# Shaping a nanobody against Neisseria RodA

The target is a Neisseria protein identified as rod shape-determining protein RodA, and the sequence used here may be a single domain of it. The binder is a 123-residue nanobody.

Target sequence: MKITENHLAEATSFFSSSQGILQIGEQTYSEPICWQDGKISIVPQATIGELNEQIFISAIEAAENHPEVIIIGTGAKQQFMHPKIAAALSTYGVGLECMNTASACRTLVLLQGEGRSTWAWLWP

Starting nanobody: QVQLQESGGGLVQAGGSLRVSCAASGRTSSIYLMAWFRQAPGKEREFLAAMSRRGGTLYGDSVRGRFTISRDYAKNSVDLQLDGLRPEDTAVYYCAASTRLPVSEDEEDYDYWGQGTQVTVSS

Predicted structure:
């Protein structure tokens, strides 16, 4: 039996986006970030157009467990990613959902309440 | 193929509480997200709260801490408990349902709607 302590406490973390600033819990970010079930790192790609499938695949292969879904917050306006990225992720059983960052934040709050393993790349 | 029916509206004094319920019927297995909105006279519909089939919740800023969304499995309904009611909470309260992500506060993203139930808060 394996019990993962404290992951439910992180499921109540708030995500919000306003005026180019991300708030995750008590911390704020003005640059792109990656969220992986409570871990935050800085995303070096300034725009989503710099993304390719290998960035996500590398993250999945480095992780002990992969997420059920990856959420992309594309900034103030929704932007689209090349379909090959979603196709590549589907071979790992990982869903991909793209939306503007405000919508991504709302979706992440709800998904955390579900207890699903969720990763996100968010552009403020 | 999905019908939503609200109930539980009525007249209540300021500071009081009320529970509104939304029963879903028909092809309900396709529903992922159920939400509550309200519309006061002359205003746009306002998102209040949502609950997913898996129990995830989201609250609108104006009602966080006062309203609670919950599921009643015995009644097959999604309920909104309205506490600390104020005269400005007077509105028609609407139930809505969506079959998909993303989770949205925009009424345009909901596929099914109920007819609404009136909540009136007297001062």
């Amino acid at each position: 039996m394996k019990i993962t302590e404290n992951h439910l406490a992180e499921a109540t973390s708030f995500f919000s986006s306003s005026q180019g600033i991300l708030q995750i819990g008590e911390q704020t970010y003005s640059e792109p970030i990656c969220w992986q079930d409570g871990k935050i790192s800085i995303v070096p790609q300034a725009t989503i157009g710099e993304l390719n499938e290998q960035i996500f695949i590398s993250a999945i292969e480095a992780a002990e467990n992969h997420p059920e879904v990856i959420i992309i917050g594309t900034g103030a306006k929704q932007q689209f990613m090349h379909p090959k990225i979603a196709a590549a992720l589907s071979t790992y059983g990982v869903g991909l959902e793209c939306m503007n960052t405000a919508s991504a934040c709302r979706t992440l709050v709800l998904l955390q309440g579900e207890g699903r393993s969720t990763w996100a790349w968010l552009w403020p | 193929q999905v019908q939503l029916q609200e109930s539980g509206g009525g007249l209540v004094q300021a500071g009081g509480s009320l529970r509104v319920s939304c029963a879903a019927s028909g092809r309900t297995s396709s529903i992922y997200l159920m939400a509550w909105f309200r519309q006061a006279p002359g205003k746009e519909r306002e998102f209040l709260a949502a609950m997913s089939r898996r129990g995830g919740t989201l609250y609108g800023d104006s009602v966080r801490g006062r309203f609670t969304i919950s599921r009643d499995y015995a009644k097959n309904s999604v309920d909104l408990q309205l506490d600390g009611l104020r005269p400005e909470d007077t509105a028609v309260y609407y139930c809505a349902a969506s079959t998909r992500l993303p989770v949205s506060e925009d009424e345009e993203d909901y596929d099914y709607w109920g007819q609404g139930t009136q909540v009136t808060v007297s001062s």

Numbering runs sequentially along each chain, not by an antibody scheme. The site centres on a target helix carrying S103, R106, T107, V109, L110, L111 and E114. Beside it lie a strand bearing E97, C98 and M99, and the loop residues E68 and R116.

Every structure and binding outcome here is computed, and none is measured. Each trial makes one substitution in the reference, meaning the best design so far, which at first is the starting nanobody.

## CDR1 and CDR2 around target E114

Trial 1 is Y32H in CDR1, where the tyrosine hydrogen-bonds to target E114 and R116 and rests against E114. Against the reference, Y32H is predicted to leave a poorer binder. The variant cannot be placed on the target with confidence. Histidine may be too short to reproduce the tyrosine's contacts while offering nothing in exchange.

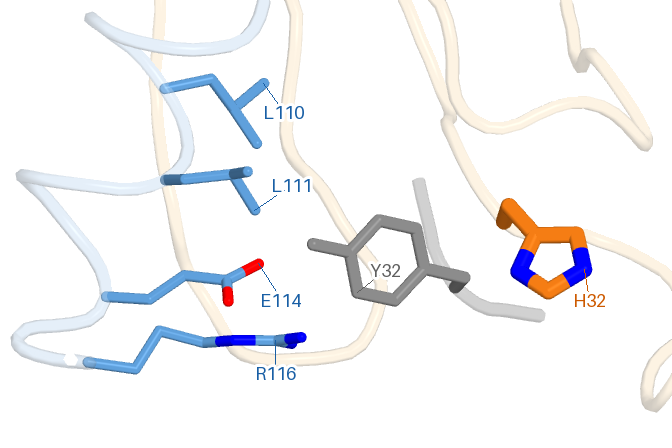
Y32H near target L110, E114 and R116, with the old side chain gray, the new one orange and target residues blue. Dashes in these pictures mark polar contacts in a single prediction; the text goes by what most predictions agree on, which may be fewer bonds.

Trial 2, S52A, removes the hydroxyl from a CDR2 serine that hydrogen-bonds to target E114 and lies against L110. Carrying S52A, the nanobody is probably a far weaker binder than the reference. No reliable bound structure emerges. Alanine is nearly the same size but has no side-chain donor, which suggests that the hydrogen bond to E114 matters.

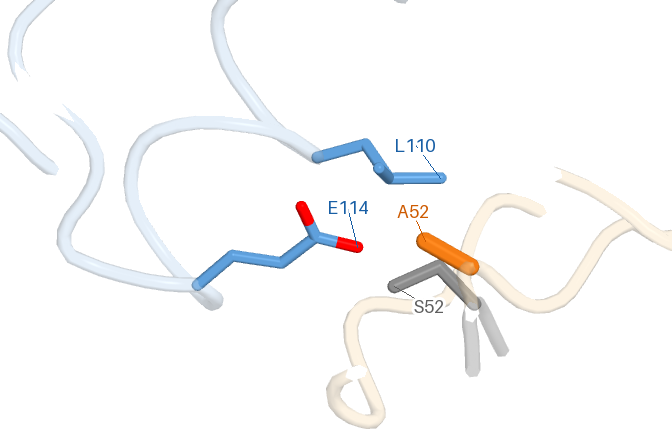
S52A beside target L110 and E114.

Trial 3, G56K, puts lysine in place of a CDR2 glycine that only grazes target L110, G113 and E114. With G56K, the binder is expected to attach much less firmly. Its position on the target becomes uncertain. There may be little room for a long side chain, or the loop may need backbone angles that glycine adopts most easily.

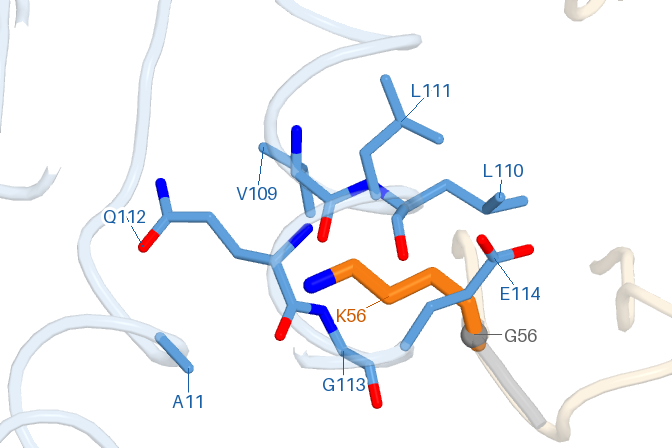
G56K laid onto the reference pose, near target L110, G113 and E114.

Trial 4 is R54Y. This CDR2 arginine forms a salt bridge with target E68 and leans on E114 and R116, close to the positive charge of the latter. The variant's predicted affinity is similar to that of the reference, which keeps its place. Tyrosine retains the packing on E114 and R116, and binder L58 gains contact with target L110. Losing the salt bridge may be offset by losing the repulsion from R116.

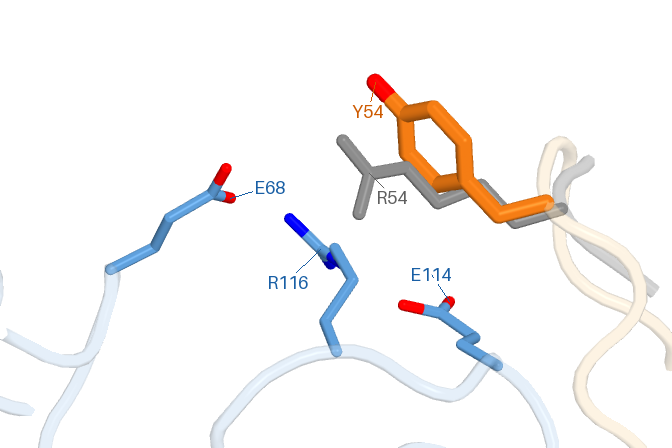
R54Y among target E68, E114 and R116.

Trial 5, R54E, reverses the charge of that same arginine, which pairs with target E68. The variant is modelled as a compromised binder, with no dependable docked arrangement. Glutamate could attract target R116, but it would also face the acids E68 and E114, and their repulsion plausibly dominates.

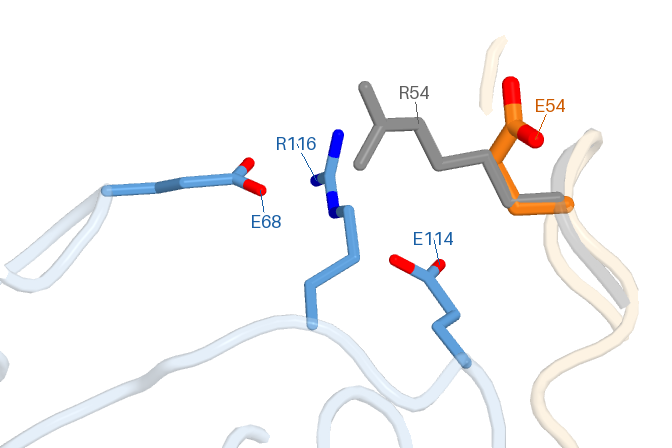
R54E with target E68, E114 and R116.

## CDR3 and the CDR2 edge

Trial 6, V103A, trims a CDR3 valine that packs against target T107 and L110 while its backbone hydrogen-bonds to T107. Against the reference, V103A is predicted to leave binding about unchanged, and valine stays. Alanine keeps the backbone bond and the L110 contact but gives up the packing on T107, which therefore seems to contribute little.

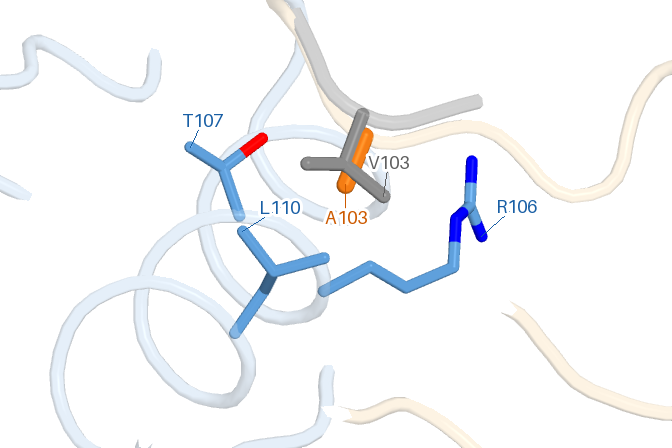
V103A against target R106, T107 and L110.

Trial 7, R54H, returns to the arginine that reaches target E68, E114 and R116. With histidine there, the nanobody is probably a weaker binder than the reference. The prediction settles on no clear complex. Short and mostly neutral, histidine may supply neither arginine's salt bridge nor tyrosine's packing.

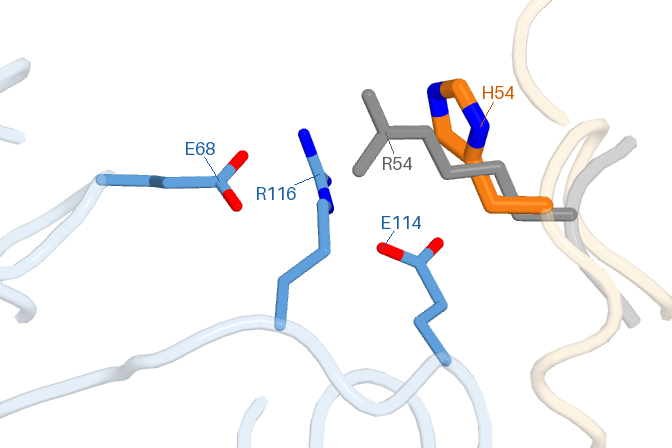
R54H near target E68, E114 and R116.

Trial 8 is L101R, at a CDR3 leucine nestled against target E97 and T107. Carrying L101R, the binder is expected to hold the target far less firmly, and its placement is unreliable. An acid nearby does not ensure a salt bridge. The position may need a compact nonpolar group, and a long, charged one is costly to bury.

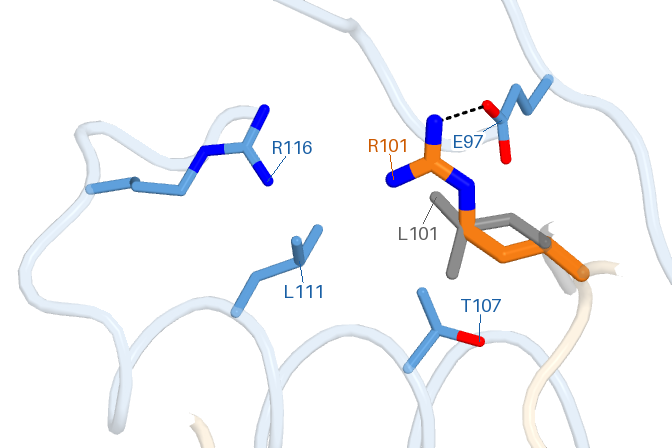
L101R among target E97, T107, L111 and R116.

Trial 9, R54W, sets the largest aromatic side chain where arginine contacts target E68, E114 and R116. Predicted affinity is far lower than the reference's, and no trustworthy pose is found. Because tyrosine is tolerated, a ring alone is unlikely to be the problem. Tryptophan's fused rings may be too broad.

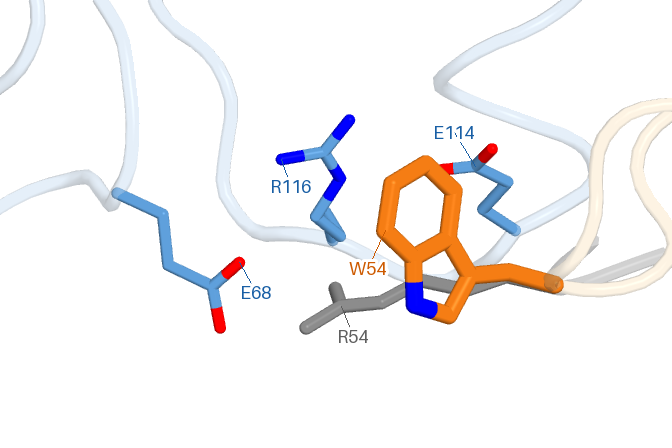
R54W superimposed on the reference pose, with target E68, E114 and R116.

Trial 10, G56F, again replaces the glycine that brushes target L110, G113 and E114. The variant behaves in the model as a severely compromised binder, without a well-defined binding mode. An uncharged ring fares like lysine, pointing to bulk or backbone shape more than to charge.

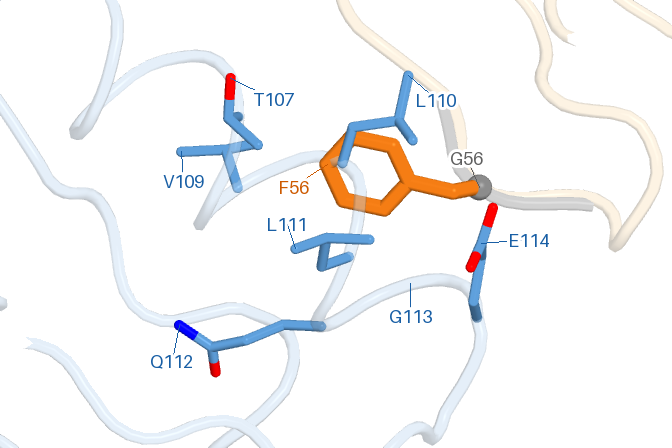
G56F overlaid on the reference pose, beside target L110, G113 and E114.

## CDR1 and CDR3 along the helix and strand

Trial 11, Y32K, replaces the tyrosine that hydrogen-bonds to target E114 and R116. Against the reference, Y32K is predicted to give a better binder, and it becomes the new reference. The lysine makes no lasting target contact, but binder L33 now packs on target L110, and binder V103 on target R106. A flexible side chain may let the loops settle differently than either ring does, though its own contacts do not explain the gain.

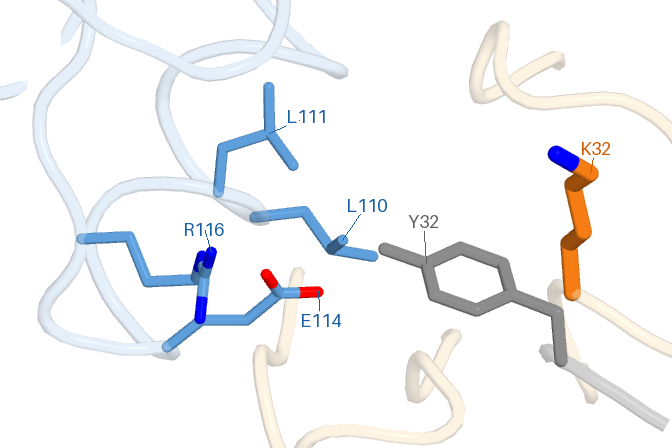
Y32K near target L110, L111, E114 and R116.

Trial 12 is V103S. In the new reference, this valine packs on target R106, T107 and L110, with backbone hydrogen bonds to R106 and T107. Carrying V103S, the nanobody is probably a much weaker binder. Its bound position cannot be established. Alanine is tolerated in the earlier background, so polarity is a likelier cause than size: a hydroxyl may sit poorly against L110.

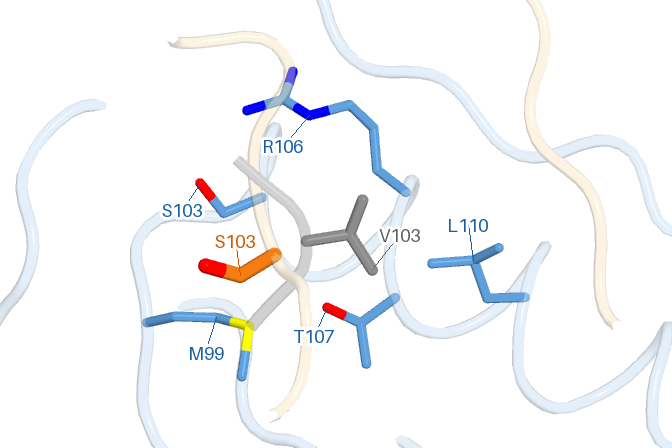
Binder V103S facing target R106, T107 and L110.

Trial 13, S104L, enlarges a CDR3 serine that has only glancing contact with target R106. With S104L, the binder is predicted to attach far less firmly. Leucine reaches target S103, but binder L101 loses its packing on T107, and binder V103 loses both its packing and its backbone bond with R106. The added bulk appears to shift the loop, costing more than the new contact returns.

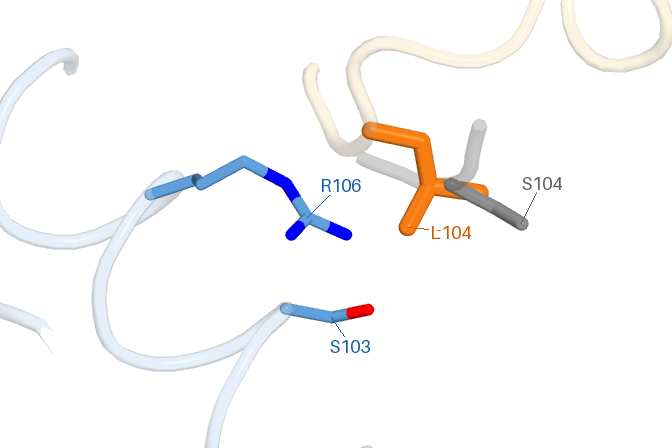
S104L beside target S103 and R106.

Trial 14, L33F, changes the CDR1 leucine that now rests on target L110. Computed affinity is much lower than the reference's, and no convincing complex forms in the model. Both side chains are hydrophobic, so shape is the likely issue: a rigid ring may crowd L110 or the nanobody's own loops.

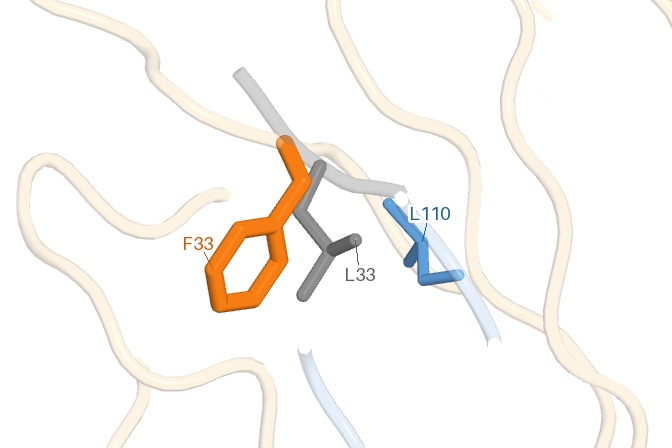
L33F next to target L110.

Trial 15, E105D, shortens a CDR3 glutamate that lies against target R106. The variant is modelled as an improved binder and becomes the reference, now Y32K/E105D. Aspartate keeps the packing and adds a salt bridge with R106, although binder L33 loses touch with target L110. The charge is unchanged, so the shorter side chain probably just places the carboxylate better.

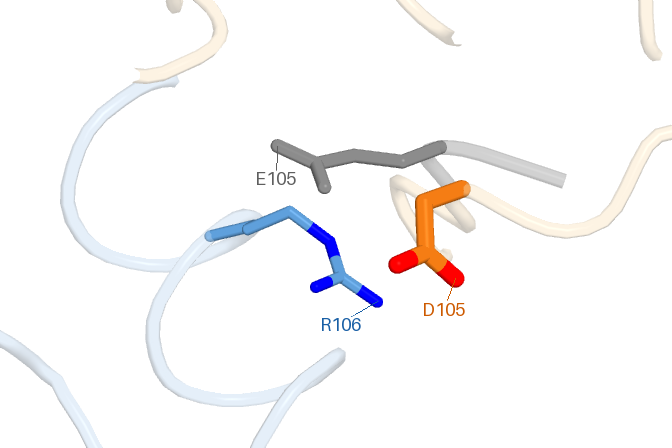
E105D alongside target R106.

Trial 16, P102I, replaces a CDR3 proline that packs on target M99. Against the reference, P102I is predicted to produce a far better binder, and it is carried forward. Isoleucine packs on target M99 and S103. Binder R100 now hydrogen-bonds to the backbone of target C98, the backbone of binder L101 bonds to E97, and binder K32 forms a salt bridge with E97. Binder S52 and L101 lose their packing on L110 and T107, respectively. Removing proline's ring probably frees the loop to lie along the target strand, while isoleucine supplies a nonpolar partner for M99.

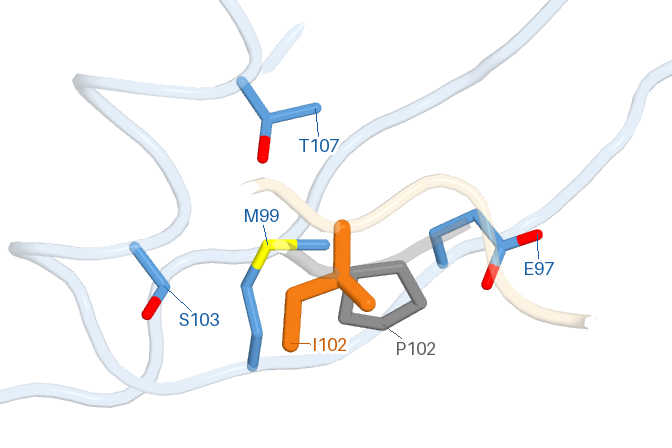
P102I with target E97, M99, S103 and T107.

## CDR2 against the helix

Trial 17 adds G56R to the Y32K/P102I/E105D reference, whose glycine skims target L110 and E114. Carrying G56R, the nanobody is probably a far weaker binder. Arginine hydrogen-bonds to the backbone of target G113 and packs on G113 and E114, and binder S52 regains L110. However, binder L101 loses its backbone bond and packing with target E97. Accommodating a large residue here may draw CDR3 away from the strand.

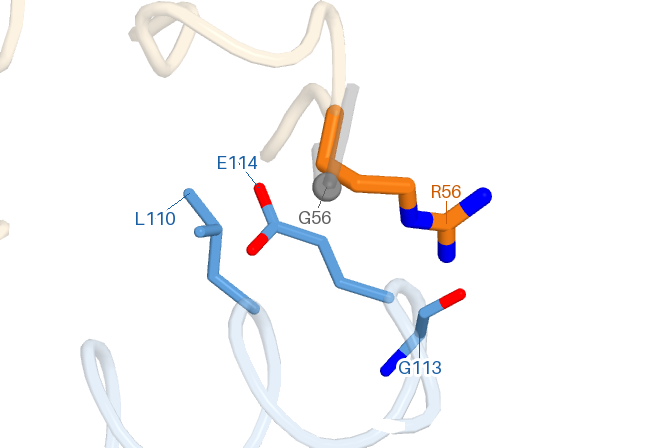
G56R near target L110, G113 and E114.

Trial 18, L58S, shrinks a CDR2 leucine that covers target R106, V109 and L110. With L58S, the binder is expected to attach less firmly, so leucine stays. Serine hydrogen-bonds to the backbone of R106 and still touches L110, as binder S52 now does too. The packing on R106 and V109 disappears, along with binder L101's backbone bond to target E97. The new polar contact apparently cannot repay those losses.

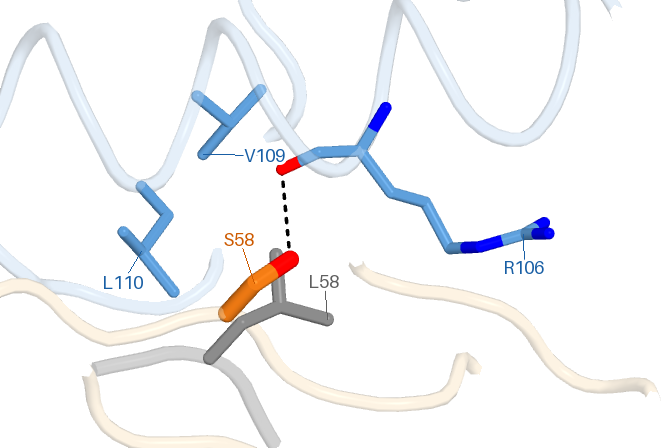
L58S against target R106, V109 and L110.

## The interface as a whole

The best design is Y32K/P102I/E105D. It is predicted to bind far better than the starting nanobody, and its interface is modelled with confidence.

Final nanobody: QVQLQESGGGLVQAGGSLRVSCAASGRTSSIKLMAWFRQAPGKEREFLAAMSRRGGTLYGDSVRGRFTISRDYAKNSVDLQLDGLRPEDTAVYYCAASTRLIVSDDEEDYDYWGQGTQVTVSS

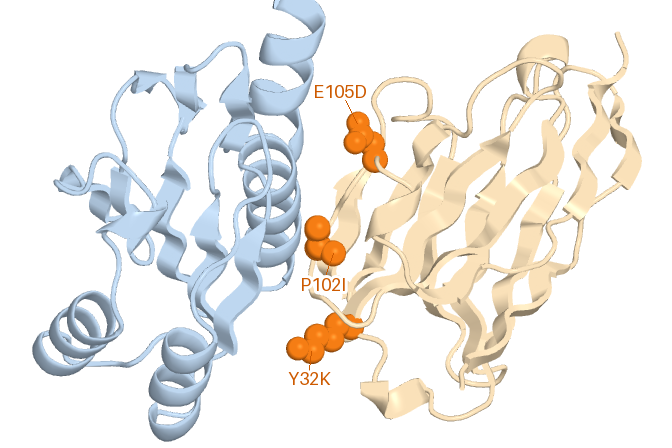
The final complex, with the target pale blue, the binder pale orange and the side chains that differ from the start as orange spheres.

Along the target strand, the predictions favor a CDR3 that lies close enough to hydrogen-bond with E97 and C98. Binder position 101 suits leucine, which packs on target E97 and L111, and position 102 suits isoleucine over proline against M99. Lysine is preferred at 32, and in this setting it pairs with target E97.

Along the helix, they favor a small nonpolar residue at binder position 103, with its backbone bonded to the target, and aspartate at 105 to meet target R106. Leucine at 58 covers V109 and L110, and serine at 52 offers a hydroxyl to E114. At 54, arginine or tyrosine serves against target E114 and R116.

The predictions disfavor large side chains at binder positions 56 and 104, phenylalanine at 33, histidine at 32, arginine at 101, alanine at 52, serine at 58 or 103, and glutamate, histidine or tryptophan at 54. Above all, they argue against gaining a local contact at the cost of CDR3's hold on the strand and helix.